# Shaping a nanobody against an anti-anti-sigma factor

The target is an anti-anti-sigma factor from Actinomycetospora, or possibly one domain of it. The site of interest is a largely helical surface that mixes nonpolar side chains with polar and charged ones.

Target sequence: MDVHPRAVRIRMYGDLDAGAAPRLHRVLTDTIAQVVEGPRTSVVRMTIDLEAVDLLAAAGMTVLLRARGVAESHGLDWVVCVNPRGRRALTMAGLDGALLLRR

Starting nanobody (VHH): QVQLQESGGGLVQAGGSLRLSCAASAANSDFIVVGWYRQAPGKERAAAAAALNGKPVGAADSVKGRFTISRDNAKNTVYLQMNSLKPEDTAVYYCAAILYDSFDGFYWGQGTQVTVSS

Predicted starting complex, target first:
Amino acid sequence: MDVHPRAVRIRMYGDLDAGAAPRLHRVLTDTIAQVVEGPRTSVVRMTIDLEAVDLLAAAGMTVLLRARGVAESHGLDWVVCVNPRGRRALTMAGLDGALLLRR
Amino acid sequence: QVQLQESGGGLVQAGGSLRLSCAASAANSDFIVVGWYRQAPGKERAAAAAALNGKPVGAADSVKGRFTISRDNAKNTVYLQMNSLKPEDTAVYYCAAILYDSFDGFYWGQGTQVTVSS
């Protein structure tokens, strides 16, 4: 019955490049703050759904890495969902282990 | 703004070892990611080994157990120890880093050639 961890899901679409990076940063930062400071102290996971994202560029990866570090410092699990093209981009950058592993 | 300079490349026989160095113009604490990336002729540049917040987080399957990334924070230097080298490891090796407070993505070094003869 209580098999669902409390989670916050963020779905993104379009291209995550240098132009989108500031907005992605604000969305992730605000969401973490709401989870940490709000009444939802039992939230244990952030799920970032990028399956509709076609281009995951280095600037987008940078924002995701920063957000993962912040989330982990507050004890939140970090899950990123990517399509095959996004997985390849992360693998080529050497960041698939850093961003795709669930904790 | 940030300058990265690789050294330590060269010609080595298969089975040999090399240690690459990457000197940075900024403190290692300014980097959220530092890694070594390689590009063989006719291939895309791809990660060989990377570290997040100073801890190794990625290595290509082809180099697991053979390549080790490390750092010396007093010298603002990152190393790649390459052991049991194979001809397939022949490539230009680049040091690259992502700064903690930047949206610029990766800053890249100039590259150093590693050639492994059979």

Residues are numbered sequentially along each chain, not by an antibody scheme. All structures here are modelled, so read every effect on binding as a prediction rather than a measurement.

Each candidate makes one substitution in the current lead, the best design so far. The first lead is the starting nanobody, which has no reliable placement on the target.

## 1. S102E

Binder S102, in CDR3, has no contacts that can be assigned. Does a negatively charged glutamate help here?

The candidate ranks lower than the start. Its placement is just as uncertain, so contacts cannot explain the drop.

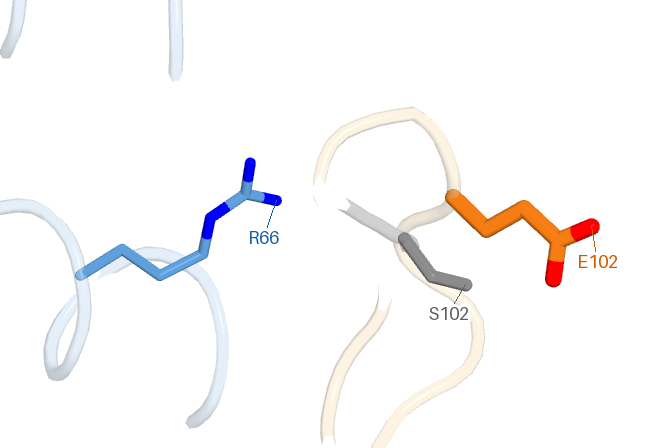
Binder S102E near target R66, with the old side chain gray, the new one orange and target residues blue, as in all close-ups. The close-ups each come from a single predicted structure, whose polar contacts are dashed; a bond that most other predictions lack is treated as absent in the text.

## 2. I32R

Binder I32, in CDR1, also has no known partners. What happens when this hydrophobic residue becomes a long, positively charged arginine?

The predicted effect is negative. No dependable binding mode emerges to suggest a cause, and the start remains the current lead.

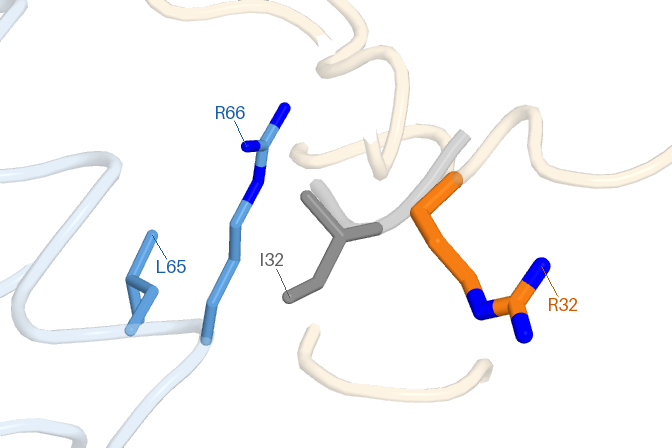
Binder I32R with target L65 and R66.

## 3. L52I

In CDR2, binder L52 has no established contacts either. Is isoleucine, the same size but branched nearer the backbone, a better choice?

It ranks lower. Neither design settles convincingly on the target, which leaves the reason open.

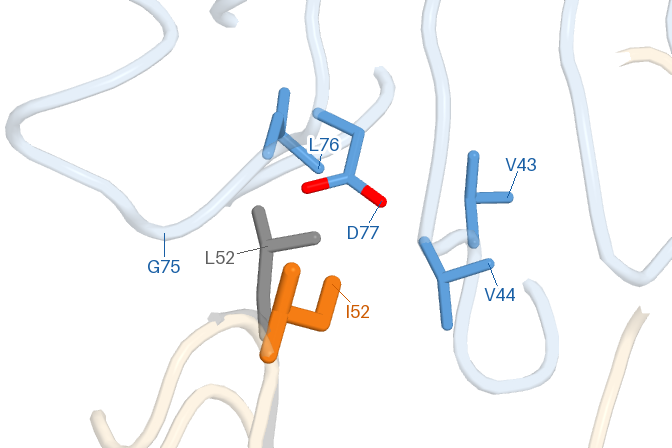
Binder L52I near target V43, V44, G75, L76 and D77, with the old binder overlaid on the new pose.

## 4. I32L

Binder I32 in CDR1 still has no defined partners. How does its isomer leucine fare?

This candidate ranks higher and becomes the current lead. The nanobody now has a credible pose, with L32 resting against target T62 and L65. Moving the branch away from the backbone probably lets an equally hydrophobic side chain fit this helix more closely.

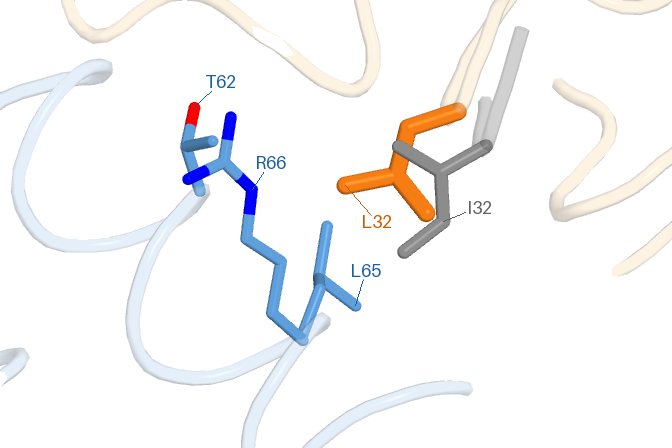
Binder I32L with target T62, L65 and R66.

## 5. G58W

Binder G58, in CDR2, just grazes target G94. What follows from replacing the smallest residue with the largest, tryptophan?

The predicted effect is strongly negative, and the pose becomes unreliable. There may be no room for an indole ring beside this target loop, or CDR2 may need the backbone freedom of glycine.

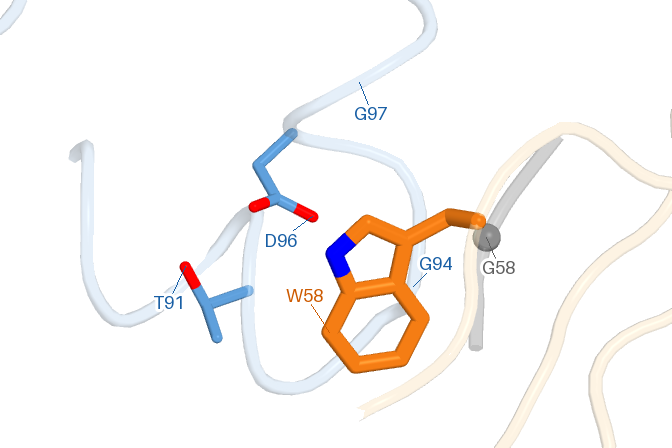
Binder G58W overlaid on the earlier pose, near target T91, G94, D96 and G97.

## 6. Y100H

Binder Y100, in CDR3, makes a backbone hydrogen bond to target R66. Does a smaller, more polar histidine ring change anything?

The ranking is essentially unchanged, and the current lead keeps tyrosine. H100 only brushes target R66, and binder A50 loses its packing against target G94. Those two interactions seem to count for little in this design, or something else offsets their loss.

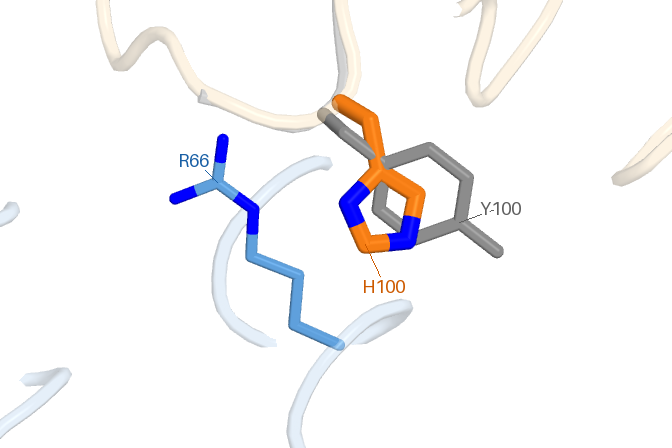
Binder Y100H beside target R66.

## 7. F103I

Binder F103, in CDR3, lies against target A21, P22, H25, V63 and R66. Can isoleucine do the same job?

The candidate ranks lower and can no longer be placed with confidence. Isoleucine is hydrophobic too, but it likely lacks the reach and flat face needed to span this patch.

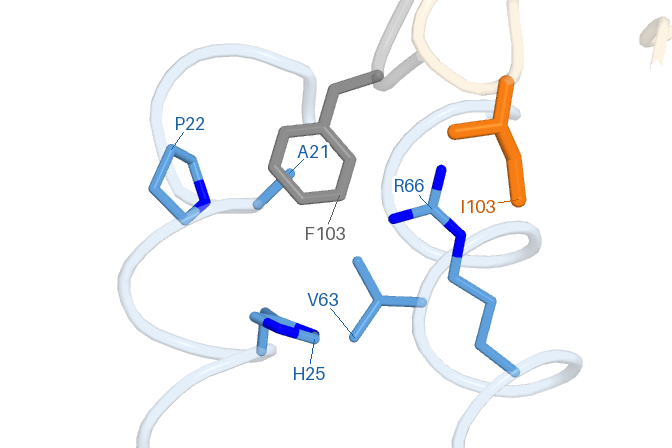
Binder F103I overlaid on the earlier pose, with target A21, P22, H25, V63 and R66.

## 8. V33F

Binder V33, in CDR1, packs against target L95. Would a larger phenylalanine make more of this nonpolar contact?

Here the predicted effect is negative, with no trustworthy pose remaining. The space that holds valine may be too tight for a ring.

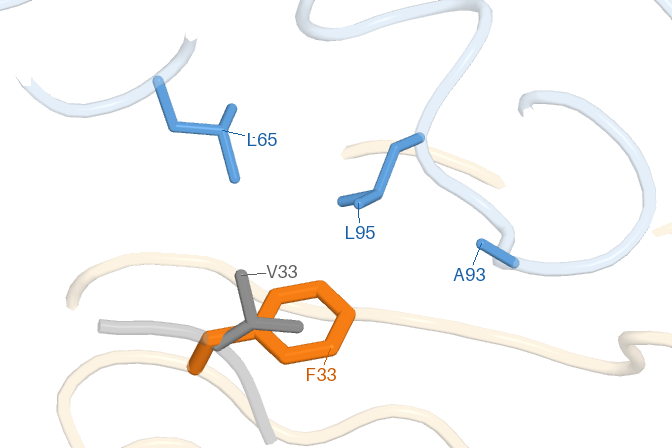
Binder V33F overlaid on the earlier pose, with target L65, A93 and L95.

## 9. A50L

Binder A50, in CDR2, sits against target G94. What does the extra hydrophobic surface of leucine bring?

Leucine ranks lower, and the binding mode becomes uncertain. Alanine facing glycine allows a very close approach, so a longer side chain plausibly pushes the surfaces apart.

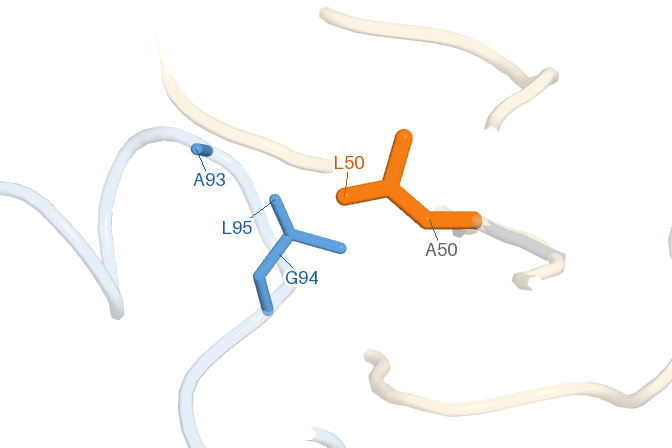
Binder A50L overlaid on the earlier pose, with target A93, G94 and L95.

## 10. D104N

Binder D104, in CDR3, makes no lasting contact with the target. Does it matter if asparagine removes the charge while keeping the shape?

The predicted effect is negative. N104 has no stable target partner either, so direct contacts do not explain the result, though an influence on the loop's shape is possible.

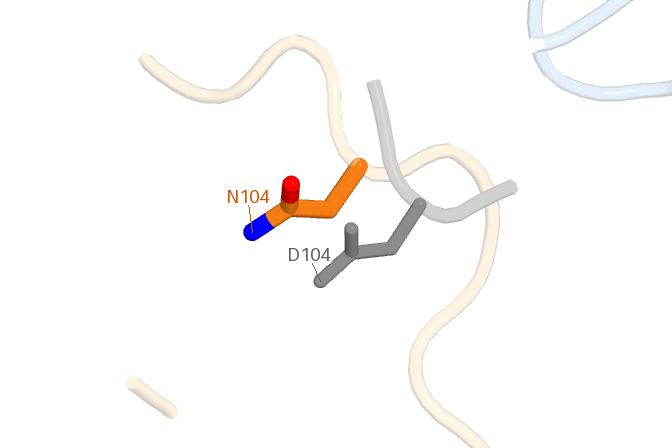
Binder D104N, with no target residue close enough to draw.

## 11. G105I

Binder G105, in CDR3, lightly touches target A58 and A59. How does a hydrophobic isoleucine do opposite these alanines?

It ranks far lower, and the nanobody loses its clear placement. As at binder position 58, the likely causes are crowding or a backbone shape that suits glycine.

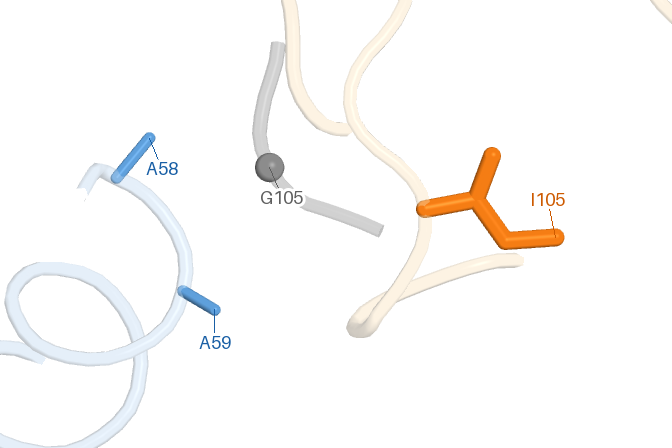
Binder G105I overlaid on the earlier pose, with target A58 and A59.

## 12. L52V

Binder L52, in CDR2, rests on target L65 in the current lead. What happens with valine, one carbon smaller?

The predicted effect is strongly positive, making I32L+L52V the current lead. V52 still packs against target L65, so no new partner explains the gain. A smaller side chain may let the surrounding surfaces settle together. Branching near the backbone seems insufficient by itself, since isoleucine shares it and ranks lower, albeit in the starting design.

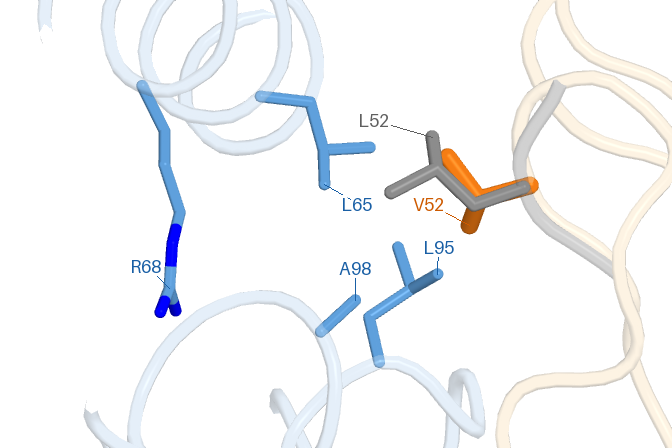
Binder L52V with target L65, R68, L95 and A98.

## 13. V52F

Binder V52 now supplies the CDR2 contact with target L65. Does an aromatic phenylalanine suit this spot?

This candidate ranks far lower, although F52 keeps target L65 and also reaches target A98. Its bulk may disturb the fit nearby, consistent with a preference for a compact residue. Touching more of the target does not guarantee a better design.

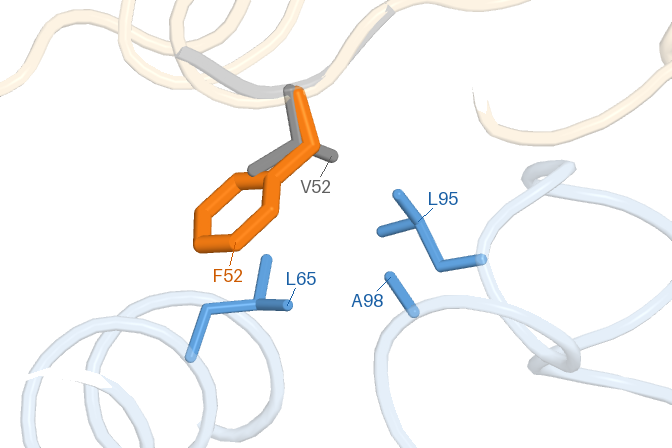
Binder V52F with target L65, L95 and A98.

## 14. S102G

In the current lead, binder S102 makes only glancing contact with target T62. What if glycine removes this CDR3 side chain?

The predicted effect is strongly negative, and no reliable pose survives. So faint a contact hardly accounts for that. Serine may instead help hold the loop in shape, a role that neither flexible glycine nor the earlier glutamate appears to fill.

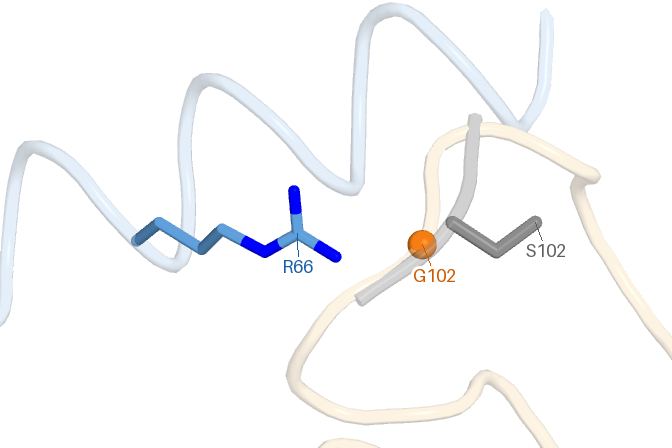
Binder S102G near target R66.

## 15. F103Q

Binder F103 now covers target A21, P22, H25 and V63. Can glutamine, with its capacity for hydrogen bonds, serve at this CDR3 position?

Glutamine ranks far lower and leaves the placement unresolved. A flexible polar side chain is probably a poor match for this mostly nonpolar patch. Taken with F103I, the result points to a need for an aromatic ring.

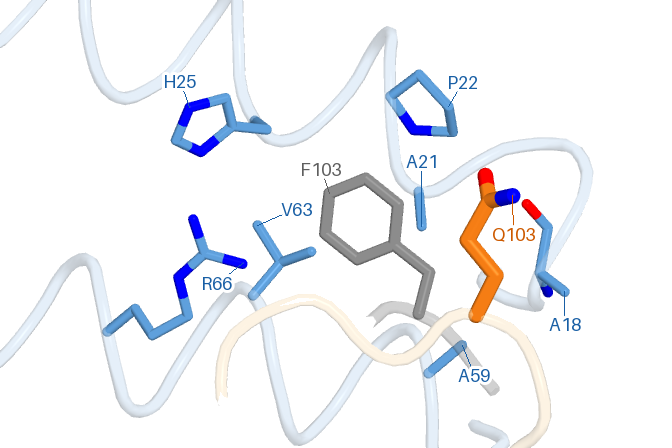
Binder F103Q overlaid on the earlier pose, with target residues including A21, P22, H25 and V63.

## 16. L32H

Binder L32, in CDR1, nestles against target T62, L65 and R66. How does histidine compare?

It ranks far lower. H32 keeps target L65 and R66 but loses T62, while binder S102 gains a backbone hydrogen bond to target R66. That bond apparently cannot make up for leucine's nonpolar fit.

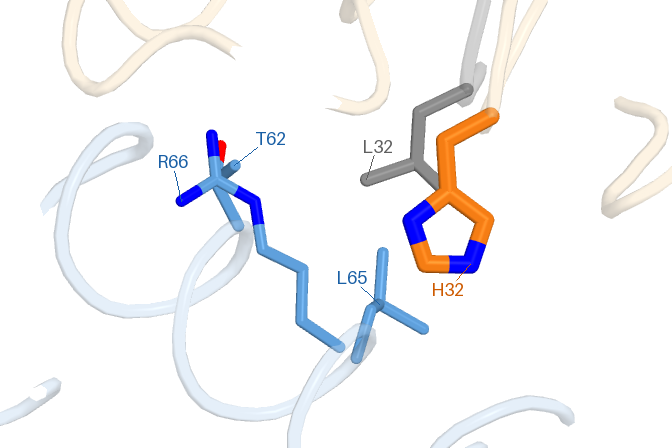
Binder L32H with target T62, L65 and R66.

## 17. L32T

The current lead still has binder L32 against target T62, L65 and R66. Would a smaller threonine, carrying a hydroxyl group, work here?

The predicted effect is strongly negative, and the pose is no longer dependable. Threonine is shorter and more polar than leucine and branches early like the original isoleucine, so it probably cannot fill the same space.

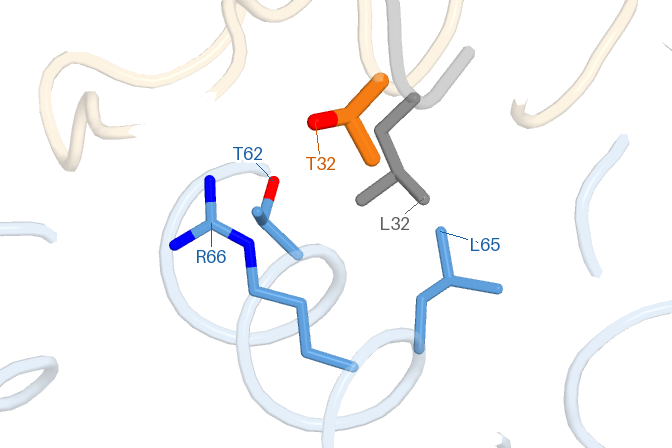
Binder L32T with target T62, L65 and R66.

## 18. F103W

Binder F103, in CDR3, spans target A21, P22, H25 and V63. What does the larger ring system of tryptophan do?

The candidate ranks higher and becomes the current lead. W103 retains those partners and adds target T62 and R66. The broader indole likely bridges the two helical stretches more fully, in keeping with the losses for isoleucine and glutamine.

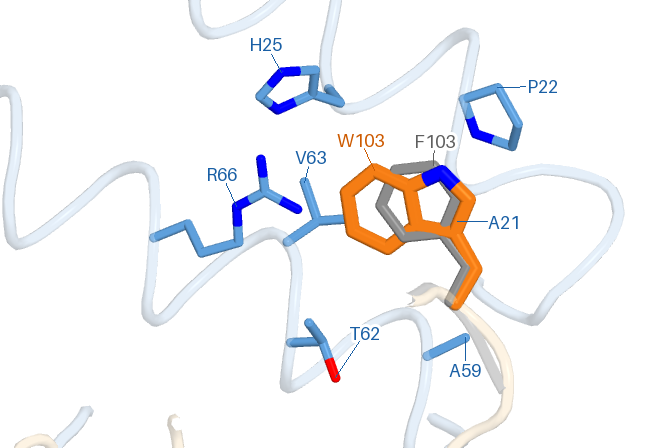
Binder F103W with target A21, P22, H25, A59, T62, V63 and R66.

## The resulting design

The best design overall is I32L+L52V+F103W. It ranks far higher than the start, and its interface is predicted with confidence.

Final sequence: QVQLQESGGGLVQAGGSLRLSCAASAANSDFLVVGWYRQAPGKERAAAAAAVNGKPVGAADSVKGRFTISRDNAKNTVYLQMNSLKPEDTAVYYCAAILYDSWDGFYWGQGTQVTVSS

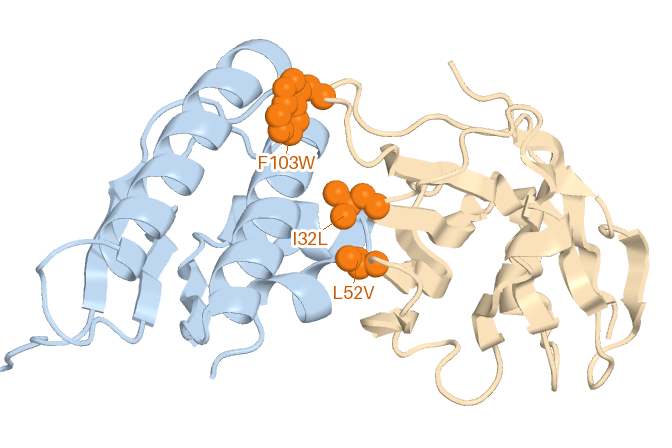
The whole final complex, with the target pale blue, the binder pale orange and side chains that differ from the start as orange spheres.

## What this target wants from a binder

The predictions favor closely fitted hydrophobic packing around the target helix carrying T62, V63, L65 and R66. Binder position 103 does best with a broad aromatic side chain, tryptophan ahead of phenylalanine, which also reaches target A21, P22 and H25. Position 32 favors leucine over its isomer and over the polar or charged residues tried. Position 52 favors compact valine against target L65.

A second modelled patch involves target M92 through A98. Binder V33 meets target L95, binder V57 meets target A98, and binder F106 lies against target A93 and A58. The framework joins in: binder Y37 and A47 hydrogen-bond to the backbone of target A93 and M92, respectively, while binder E44 and A46 pack against M92. Salt bridges link binder E44 to target R88 and binder D101 to target R66. Of these binder positions only 33 is varied, so the importance of the others is untested.

The predictions argue against added bulk at binder V33, A50, V52, G58 and G105, and against losing the ring at 103. They also favor keeping binder S102 and D104, despite little or no target contact. Overall, they reward a large aromatic at 103, leucine at 32, and small side chains where the two proteins appear to come closest.